# Fitting a minibinder to a CopY family regulator

The target, a CopY family transcriptional regulator from Gammaproteobacteria, offers a largely helical surface where acidic and basic side chains lie beside hydrophobic ones. A binder has to cover the greasy parts while accommodating charges of both signs.

Target sequence: MTNSNGLSRRERQILDLIYKHGEASVKDVQQALDDGSSDSTIRTLLGILISKKKLSRREAGMKYIYKPTVERKKASIMALERVVSTFFDESPLLAVNSLLEMKKGKITKEEIEQLEALIRKNK

Starting 94-residue minibinder: MSEEEKKIQKAIDKLKVKGFLAALNGDEEGFVDMLAKLNGEKKEIFEAWKSLSPKARKALIKAIVLSQLKNPKFLKNITKEEREKLEEGLKKYN

This is the structural model for those sequences.
């Protein structure tokens, strides 16, 4: 069984940075950390995160771009979904109505889909 | 429901009030902390929250607070003053 306790403080810090930005290169991580860490050190930490299946990478020109794996993203969203659903267990129609009232805020279609997935048992 | 279970549920609903008021005043970290206390998966919940756009976060806060203000079990465990603060905060929440 794999859990988040398998991450060092530095590994967690980098993963959080990548979550915030959506994706990042080594240089992006280096600049955001701004703690004097070498390119080599950052590449090592990113490699560890890949081996632990928290990140994936792709080639983009002459560099690699790192982002959270689909599995890690799904696990995080499912955890949020579990706690959020407890607020709507007794009133599915209220959750749907609340979502509809908020569409006026110009929420993107993708964001609406994410929210609807979070309360999908209310359909 | 035993008297002890009623006290625990009331404490939970008071924790919810604190988190809802925090969010409505712009303290999303306080809101996420409340979610984590309810479920225990703090790192995962925090990561998912960070992956949402600011508009999606506001939409979710609104949906949760609205749902709870329509829930009789929640309402009976909070004071009239707490309810009024939530309603007023929700009206001003952008």
């Amino acid at each position: 069984m794999t859990n988040s306790n398998g991450l060092s403080r530095r590994e967690r810090q980098i993963l959080d940075l990548i979550y915030k930005h959506g994706e990042a290169s080594v240089k992006d991580v280096q600049q955001a950390l701004d703690d004097g860490s070498s390119d080599s050190t950052i590449r090592t930490l990113l490699g560890i995160l890949i081996s632990k299946k928290k990140l994936s990478r792709r080639e983009a020109g002459m560099k690699y771009i790192y982002k959270p794996t689909v599995e890690r993203k799904k696990a995080s969203i499912m955890a949020l979904e579990r706690v959020v659903s407890t607020f709507f267990d007794e009133s599915p129609l209220l959750a749907v109505n609340s979502l509809l009232e908020m569409k006026k805020g110009k929420i993107t279609k993708e964001e609406i889909e994410q929210l609807e997935a979070l309360i999908r048992k209310n359909k | 429901m035993s008297e002890e279970e009623k006290k625990i549920q009331k404490a939970i609903d008071k924790l919810k009030v604190k988190g809802f008021l925090a969010a409505l005043n712009g303290d999303e970290e306080g809101f996420v902390d409340m979610l984590a206390k309810l479920n225990g998966e703090k790192k995962e919940i925090f990561e998912a929250w960070k992956s949402l756009s600011p508009k999606a976060r506001k939409a979710l806060i609104k949906a949760i607070v609205l749902s709870q203000l329509k829930n009789p079990k929640f309402l009976k465990n909070i004071t009239k003053e707490e309810r009024e603060k939530l309603e007023e905060g929700l009206k001003k929440y952008n």

All structures and binding effects here are computed by a model, not measured in a laboratory. Every mutation is in the binder, and each candidate is built on and compared with the best design so far, called the reference.

## K43E + E44L

In binder helix 3, K43 lies against the similarly charged target R12, and E44 touches target S76. What affinity change is expected from K43E + E44L?

Prediction: An increase, making this the new reference.

E43 meets target D16 and K20, while L44 covers target Y19, A75, S76 and A79. Both form backbone hydrogen bonds to target D16. Relieved repulsion and broader hydrophobic packing are plausible reasons, though their shares cannot be separated.

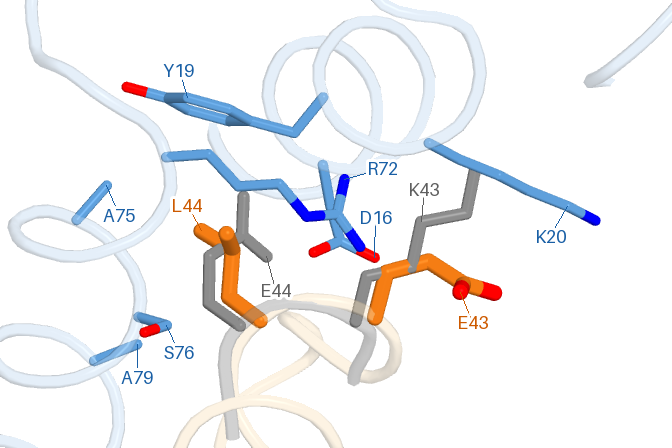
K43E + E44L near target D16, Y19, K20 and S76, with old side chains gray (overlaid on the new pose), new ones orange and target residues blue. The close-ups each come from a single predicted structure, whose polar contacts are dashed; the description keeps to bonds found in a majority of the models.

## N39R + K42H

Binder N39, in helix 2, touches target V83 and makes a backbone hydrogen bond to target R12; binder K42, in helix 3, makes one to target D16. Indicate whether N39R + K42H raises, lowers or preserves binding.

Prediction: It raises binding, and both mutations are kept.

The backbone bonds persist, and R39 adds packing against target R12. That extra contact may outweigh the repulsion from target R12 and R82, but H42 could also contribute.

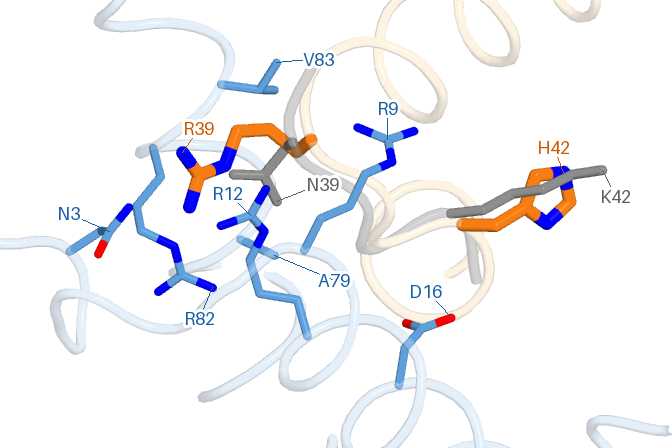
N39R + K42H beside target R12, D16, R82 and V83.

## H42S + S51D

In binder helix 3, H42 has its backbone bond to target D16, while S51 has no lasting contact. Statement: H42S + S51D would impair recognition of the target. True?

Prediction: True, recognition suffers, so the reference stands.

D51 gains a salt bridge to target K73, but S42 disengages, and nearby backbone bonds to target R9, R12 and D16 disappear. An exposed ion pair probably cannot repay those losses.

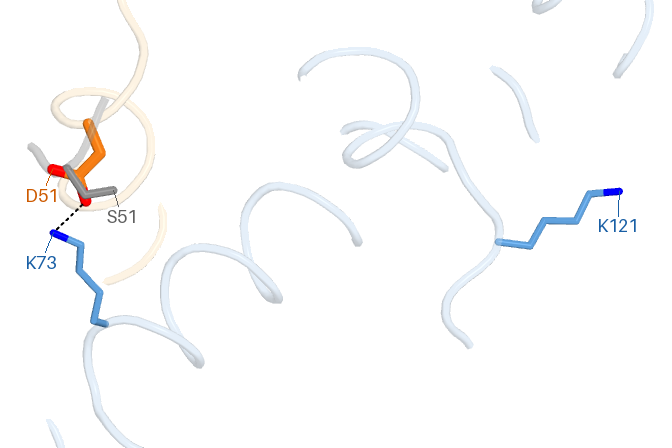
S51D with target K73 and K121.

## E47K + A48G

In binder helix 3, E47 forms a salt bridge with target R72 and touches target S76; A48 rests on target S76 and L80. Can I order E47K + A48G without worrying about losing binding?

Prediction: Yes, binding should improve, and this becomes the reference.

K47 lies against target R72 despite their matching charges, and G48 only grazes the surface. Binder E43 now reaches target Y19, so the helix may settle differently, but the contacts do not really explain the gain.

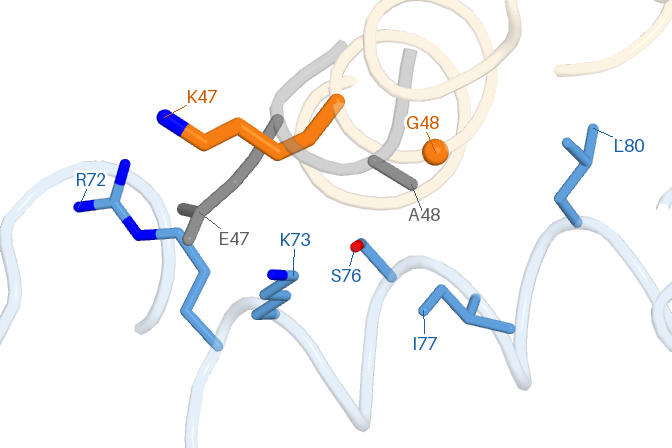
E47K + A48G facing target R72, S76 and L80.

## R39E + N94D

Binder R39 touches target R12 and V83, sits near target R82 and hydrogen-bonds to the backbone of target N3. The binder's terminal N94 has no stable contact. Does R39E + N94D weaken the interaction?

Prediction: Yes, it weakens it, and neither mutation is kept.

E39 forms a salt bridge with target R82 but stops packing on target R12, and binder K37 loses its backbone bond to target R9. D94 stays uninvolved. Fit around position 39 may matter more than complementary charge.

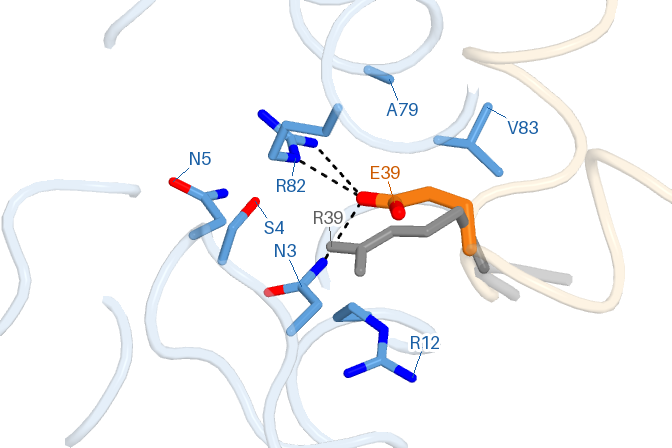
R39E among target N3, R12, R82 and V83.

## E41D + K47F

Binder E41, in the loop before helix 3, touches target R12 and pairs with target R82. Binder K47 rests on target R72. Describe how E41D + K47F binds compared with the reference.

Prediction: It binds much more weakly and is dropped.

The shorter D41 pairs with target R12 instead of R82, and binder R39 stops packing on that R12. F47 touches target R72 and S76. Rearranging the arginine contacts may be costly, though the phenylalanine could share the blame.

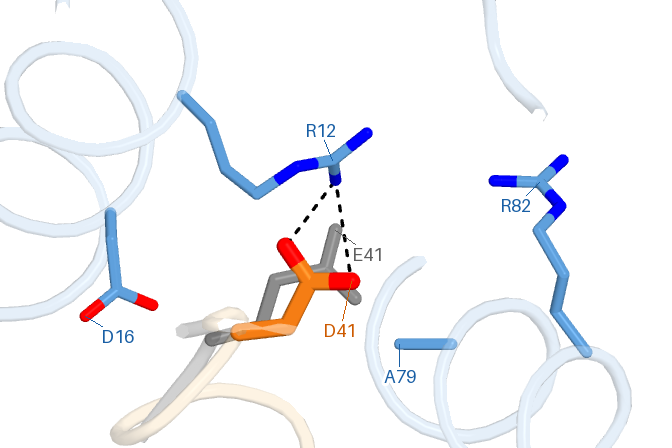
E41D between target R12, A79 and R82.

## E41W + L44G

Binder E41 links target R12 and R82, while binder L44 covers target Y19, A75, S76 and A79. What is the expected affinity change for E41W + L44G?

Prediction: A large decrease, leaving the reference in place.

W41 takes over target A75, S76 and A79, and G44 makes only a backbone bond to target S76. The salt bridge and backbone bonds to target R9, R12 and D16 vanish. Replacement bulk apparently cannot stand in for this polar network.

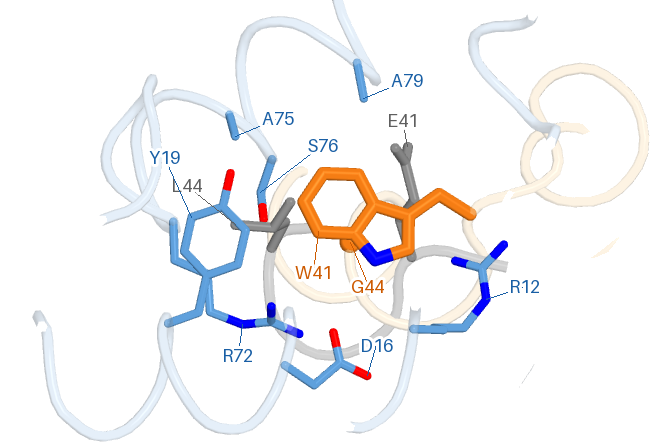
E41W + L44G near target R12, Y19, A75, S76 and A79.

## E43R + K47Q

In the reference, binder E43 touches target Y19 and K20 and forms a salt bridge with target R72, which binder K47 also contacts. Indicate whether E43R + K47Q raises, lowers or preserves binding.

Prediction: It lowers binding sharply, and the candidate is set aside.

R43 pairs with target D16 but gives up target R72 and faces the positive target K20. Q47 touches target R72 and S76, and binder H42 loses its backbone bond. A cation may suit position 43 poorly, although Q47 is a possible cause too.

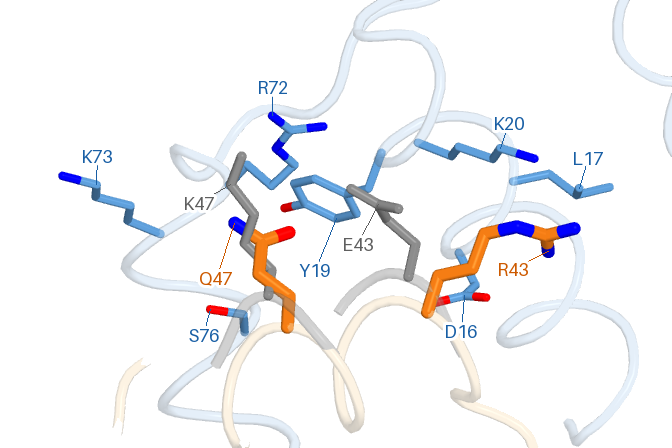
E43R + K47Q with target D16, K20, R72 and S76.

## L38Y + A63K

Binder L38, in helix 2, packs against target V83 and F87, with a backbone bond to target R9. Binder A63, in helix 4, touches target M102. Statement: L38Y + A63K would impair recognition. True?

Prediction: True, recognition is impaired, so neither mutation carries forward.

The binder shifts. Y38 contacts target V83 and T86, losing F87 and R9, while K63 merely brushes target F88, N97, S98 and E101. The larger side chains probably fit these hydrophobic contacts less well.

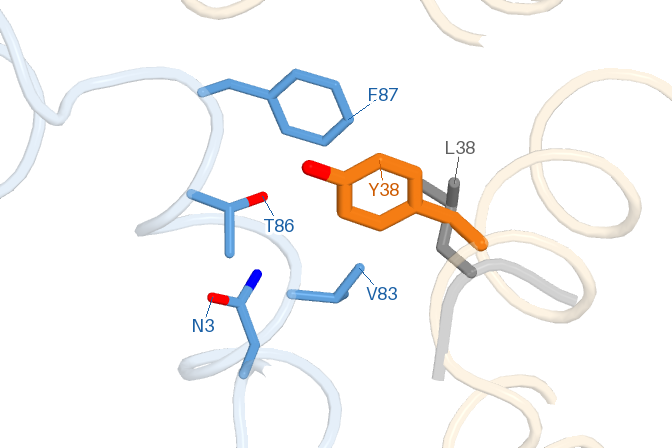
L38Y beside target V83, T86 and F87.

## K62S + N94D

Neither K62, in binder helix 4, nor the binder's terminal N94 holds a lasting target contact. Can I order K62S + N94D without worrying about losing binding?

Prediction: Yes, binding should hold steady; the reference stays.

S62 just grazes target M102, and D94 remains free. This tolerance suggests that R39E caused the earlier loss with R39E + N94D.

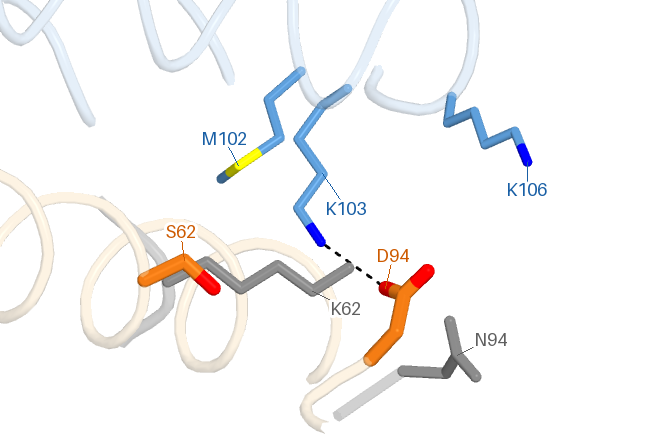
K62S + N94D, with target M102, K103 and K106 drawn.

## A56Q + S67P

In binder helix 4, A56 lightly touches target E111 and L115, while S67 contacts target F88 and hydrogen-bonds to the backbone of target F87. Does A56Q + S67P weaken the interaction?

Prediction: No, it is essentially unaffected, and the reference is retained.

Q56 hydrogen-bonds to target Q114, P67 trades the serine's contacts for target L94, and binder K16 pairs with target E90. These gains may offset the lost hydrogen bond and packing.

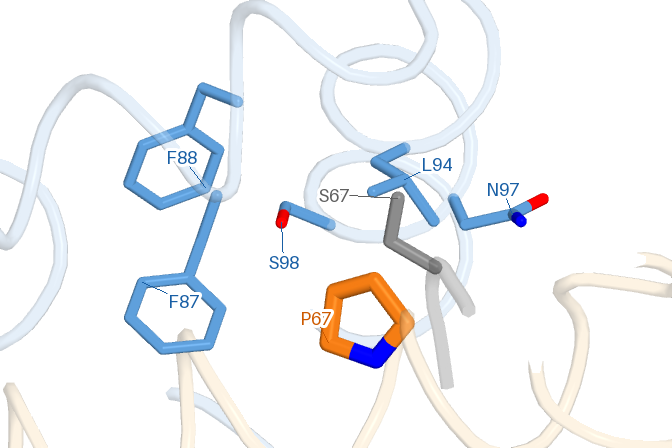
S67P near target F87, F88 and L94.

## L60V + K62W

In binder helix 4, L60 packs against target V84 and L115, whereas K62 has no steady partner. Describe how L60V + K62W binds compared with the reference.

Prediction: It binds about as well, without displacing the reference.

V60 keeps target V84 but loses L115, and W62 lies on target E101 and M102. The changes may cancel, or each may matter little.

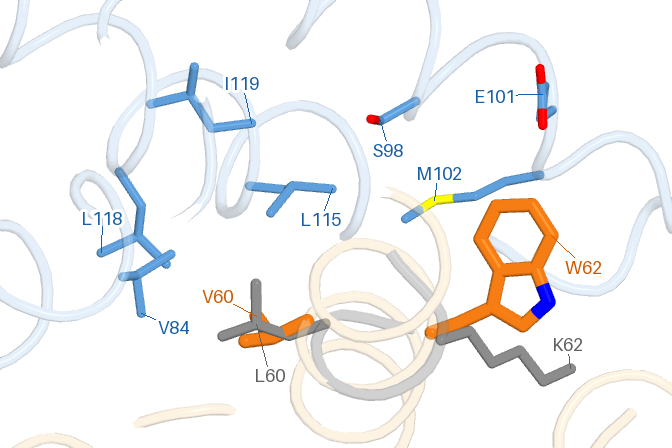
L60V + K62W with target V84, E101, M102 and L115.

## R39E + E43D

Binder R39 contacts target N3, R12 and V83; binder E43 contacts target D16, Y19, K20 and R72. What affinity change is expected from R39E + E43D?

Prediction: A decrease, so the reference holds.

E39 pairs with target R82 but leaves R12. D43 keeps the bridge to target R72, yet loses Y19 and K20 and sits near the negative target D16. Backbone bonds to target R9, R12 and D16 go too, again suggesting that salt bridges alone are insufficient.

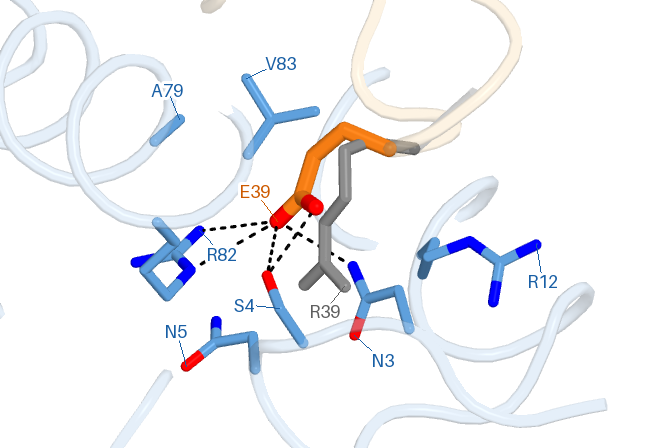
R39E near target N3, S4, R82 and V83.

## L66Y + K70Y

In binder helix 4, L66 skims target E101, and K70 has no persistent contact in the reference. Indicate whether L66Y + K70Y raises, lowers or preserves binding.

Prediction: It preserves binding, and the reference is unchanged.

Y66 brushes target N97 and S98, while Y70 rests on target L94. These rim positions probably bury too little of either ring to matter.

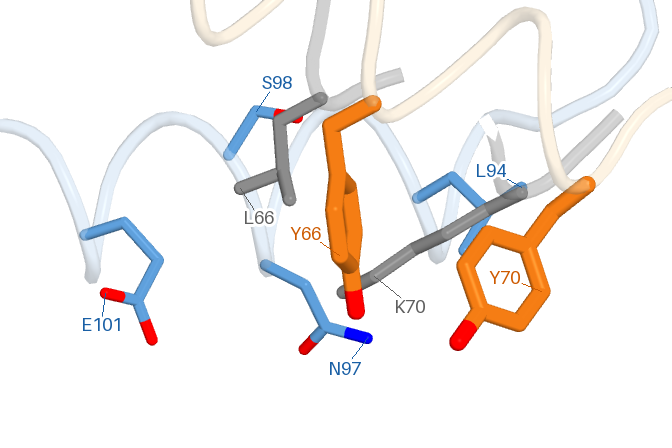
L66Y + K70Y alongside target L94, N97, S98 and E101.

## L35N + K55H

Binder L35, in helix 2, packs against target V83 and F87. Binder K55, in helix 4, only grazes target I107 and E111. Statement: L35N + K55H would impair recognition. True?

Prediction: True, recognition weakens, and the mutations are discarded.

N35 retains only target V83, neighboring binder L38 loses both V83 and F87, and H55 makes no stable contact. A polar amide in this hydrophobic cluster is the likelier cause.

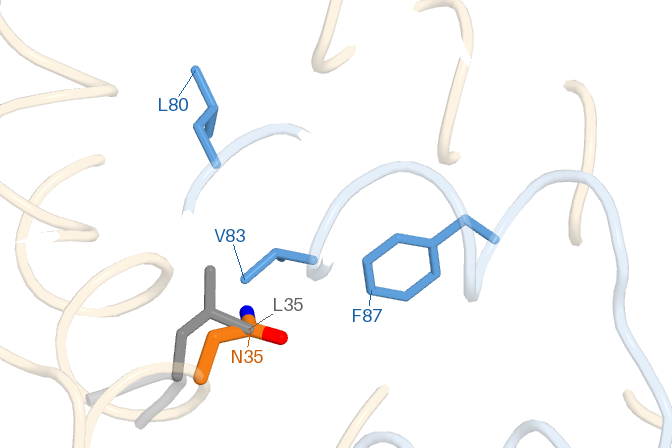
L35N facing target L80, V83 and F87.

## E41D + L44I

Binder E41 contacts target R12 and R82. Binder L44 covers target Y19, A75, S76 and A79 and has a backbone bond to target D16. Can I order E41D + L44I without worrying about losing binding?

Prediction: No, binding likely drops steeply, so the reference remains.

D41 disengages, I44 loses target Y19 and D16, and binder K37 and H42 lose their backbone bonds. Both mutations conserve chemical class, so length and branching appear to matter here.

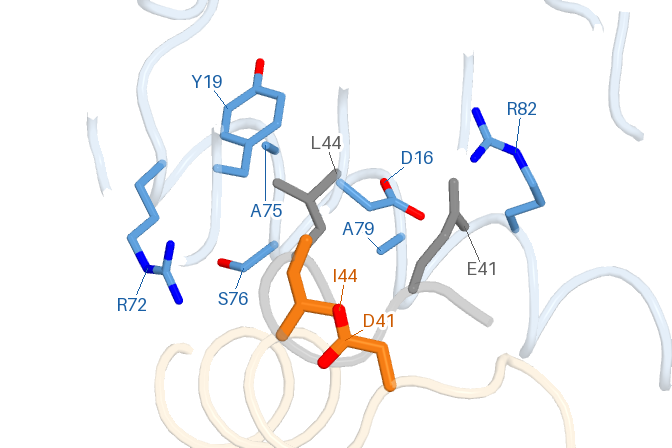
E41D + L44I with target D16, Y19, A79 and R82.

## What this target wants

The best design carries N39R, K42H, K43E, E44L, E47K and A48G. It is predicted to bind far better than the start, with a confidently modelled interface.

Final sequence: MSEEEKKIQKAIDKLKVKGFLAALNGDEEGFVDMLAKLRGEHELIFKGWKSLSPKARKALIKAIVLSQLKNPKFLKNITKEEREKLEEGLKKYN

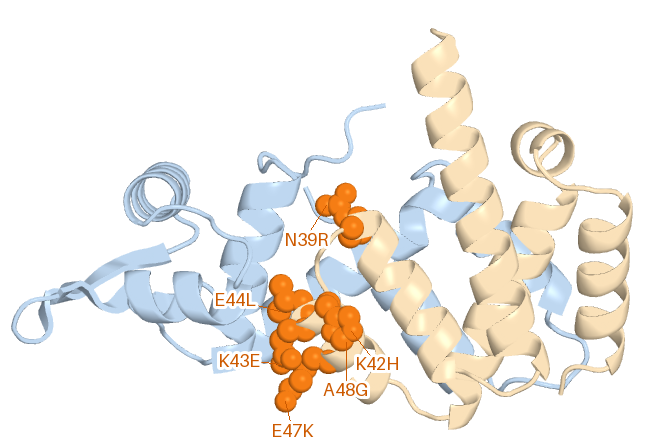
The final complex, with the target pale blue, the binder pale orange and side chains that differ from the start as orange spheres.

The predictions favor a hydrophobic center: binder L35 and L38 over target V83 and F87, supported by binder F20, I45, L60 and I64. Beside it, they favor binder R39 against target R12, glutamates at binder positions 41 and 43 reaching target R82 and R72, and binder L44 spanning target Y19 to A79. This stretch, including binder H42, also makes backbone bonds to target R9, R12 and D16. Binder K47 and G48 are favored together, for unclear reasons.

Because mutations come in pairs, individual assignments remain inferences. The predictions argue against shortening either glutamate, reversing the charge at binder position 39 or 43, replacing binder L44, or putting polar or bulkier residues into the hydrophobic center. Much of binder helix 4 tolerates change without predicted gain, and a new salt bridge is a poor trade for established packing and backbone bonds.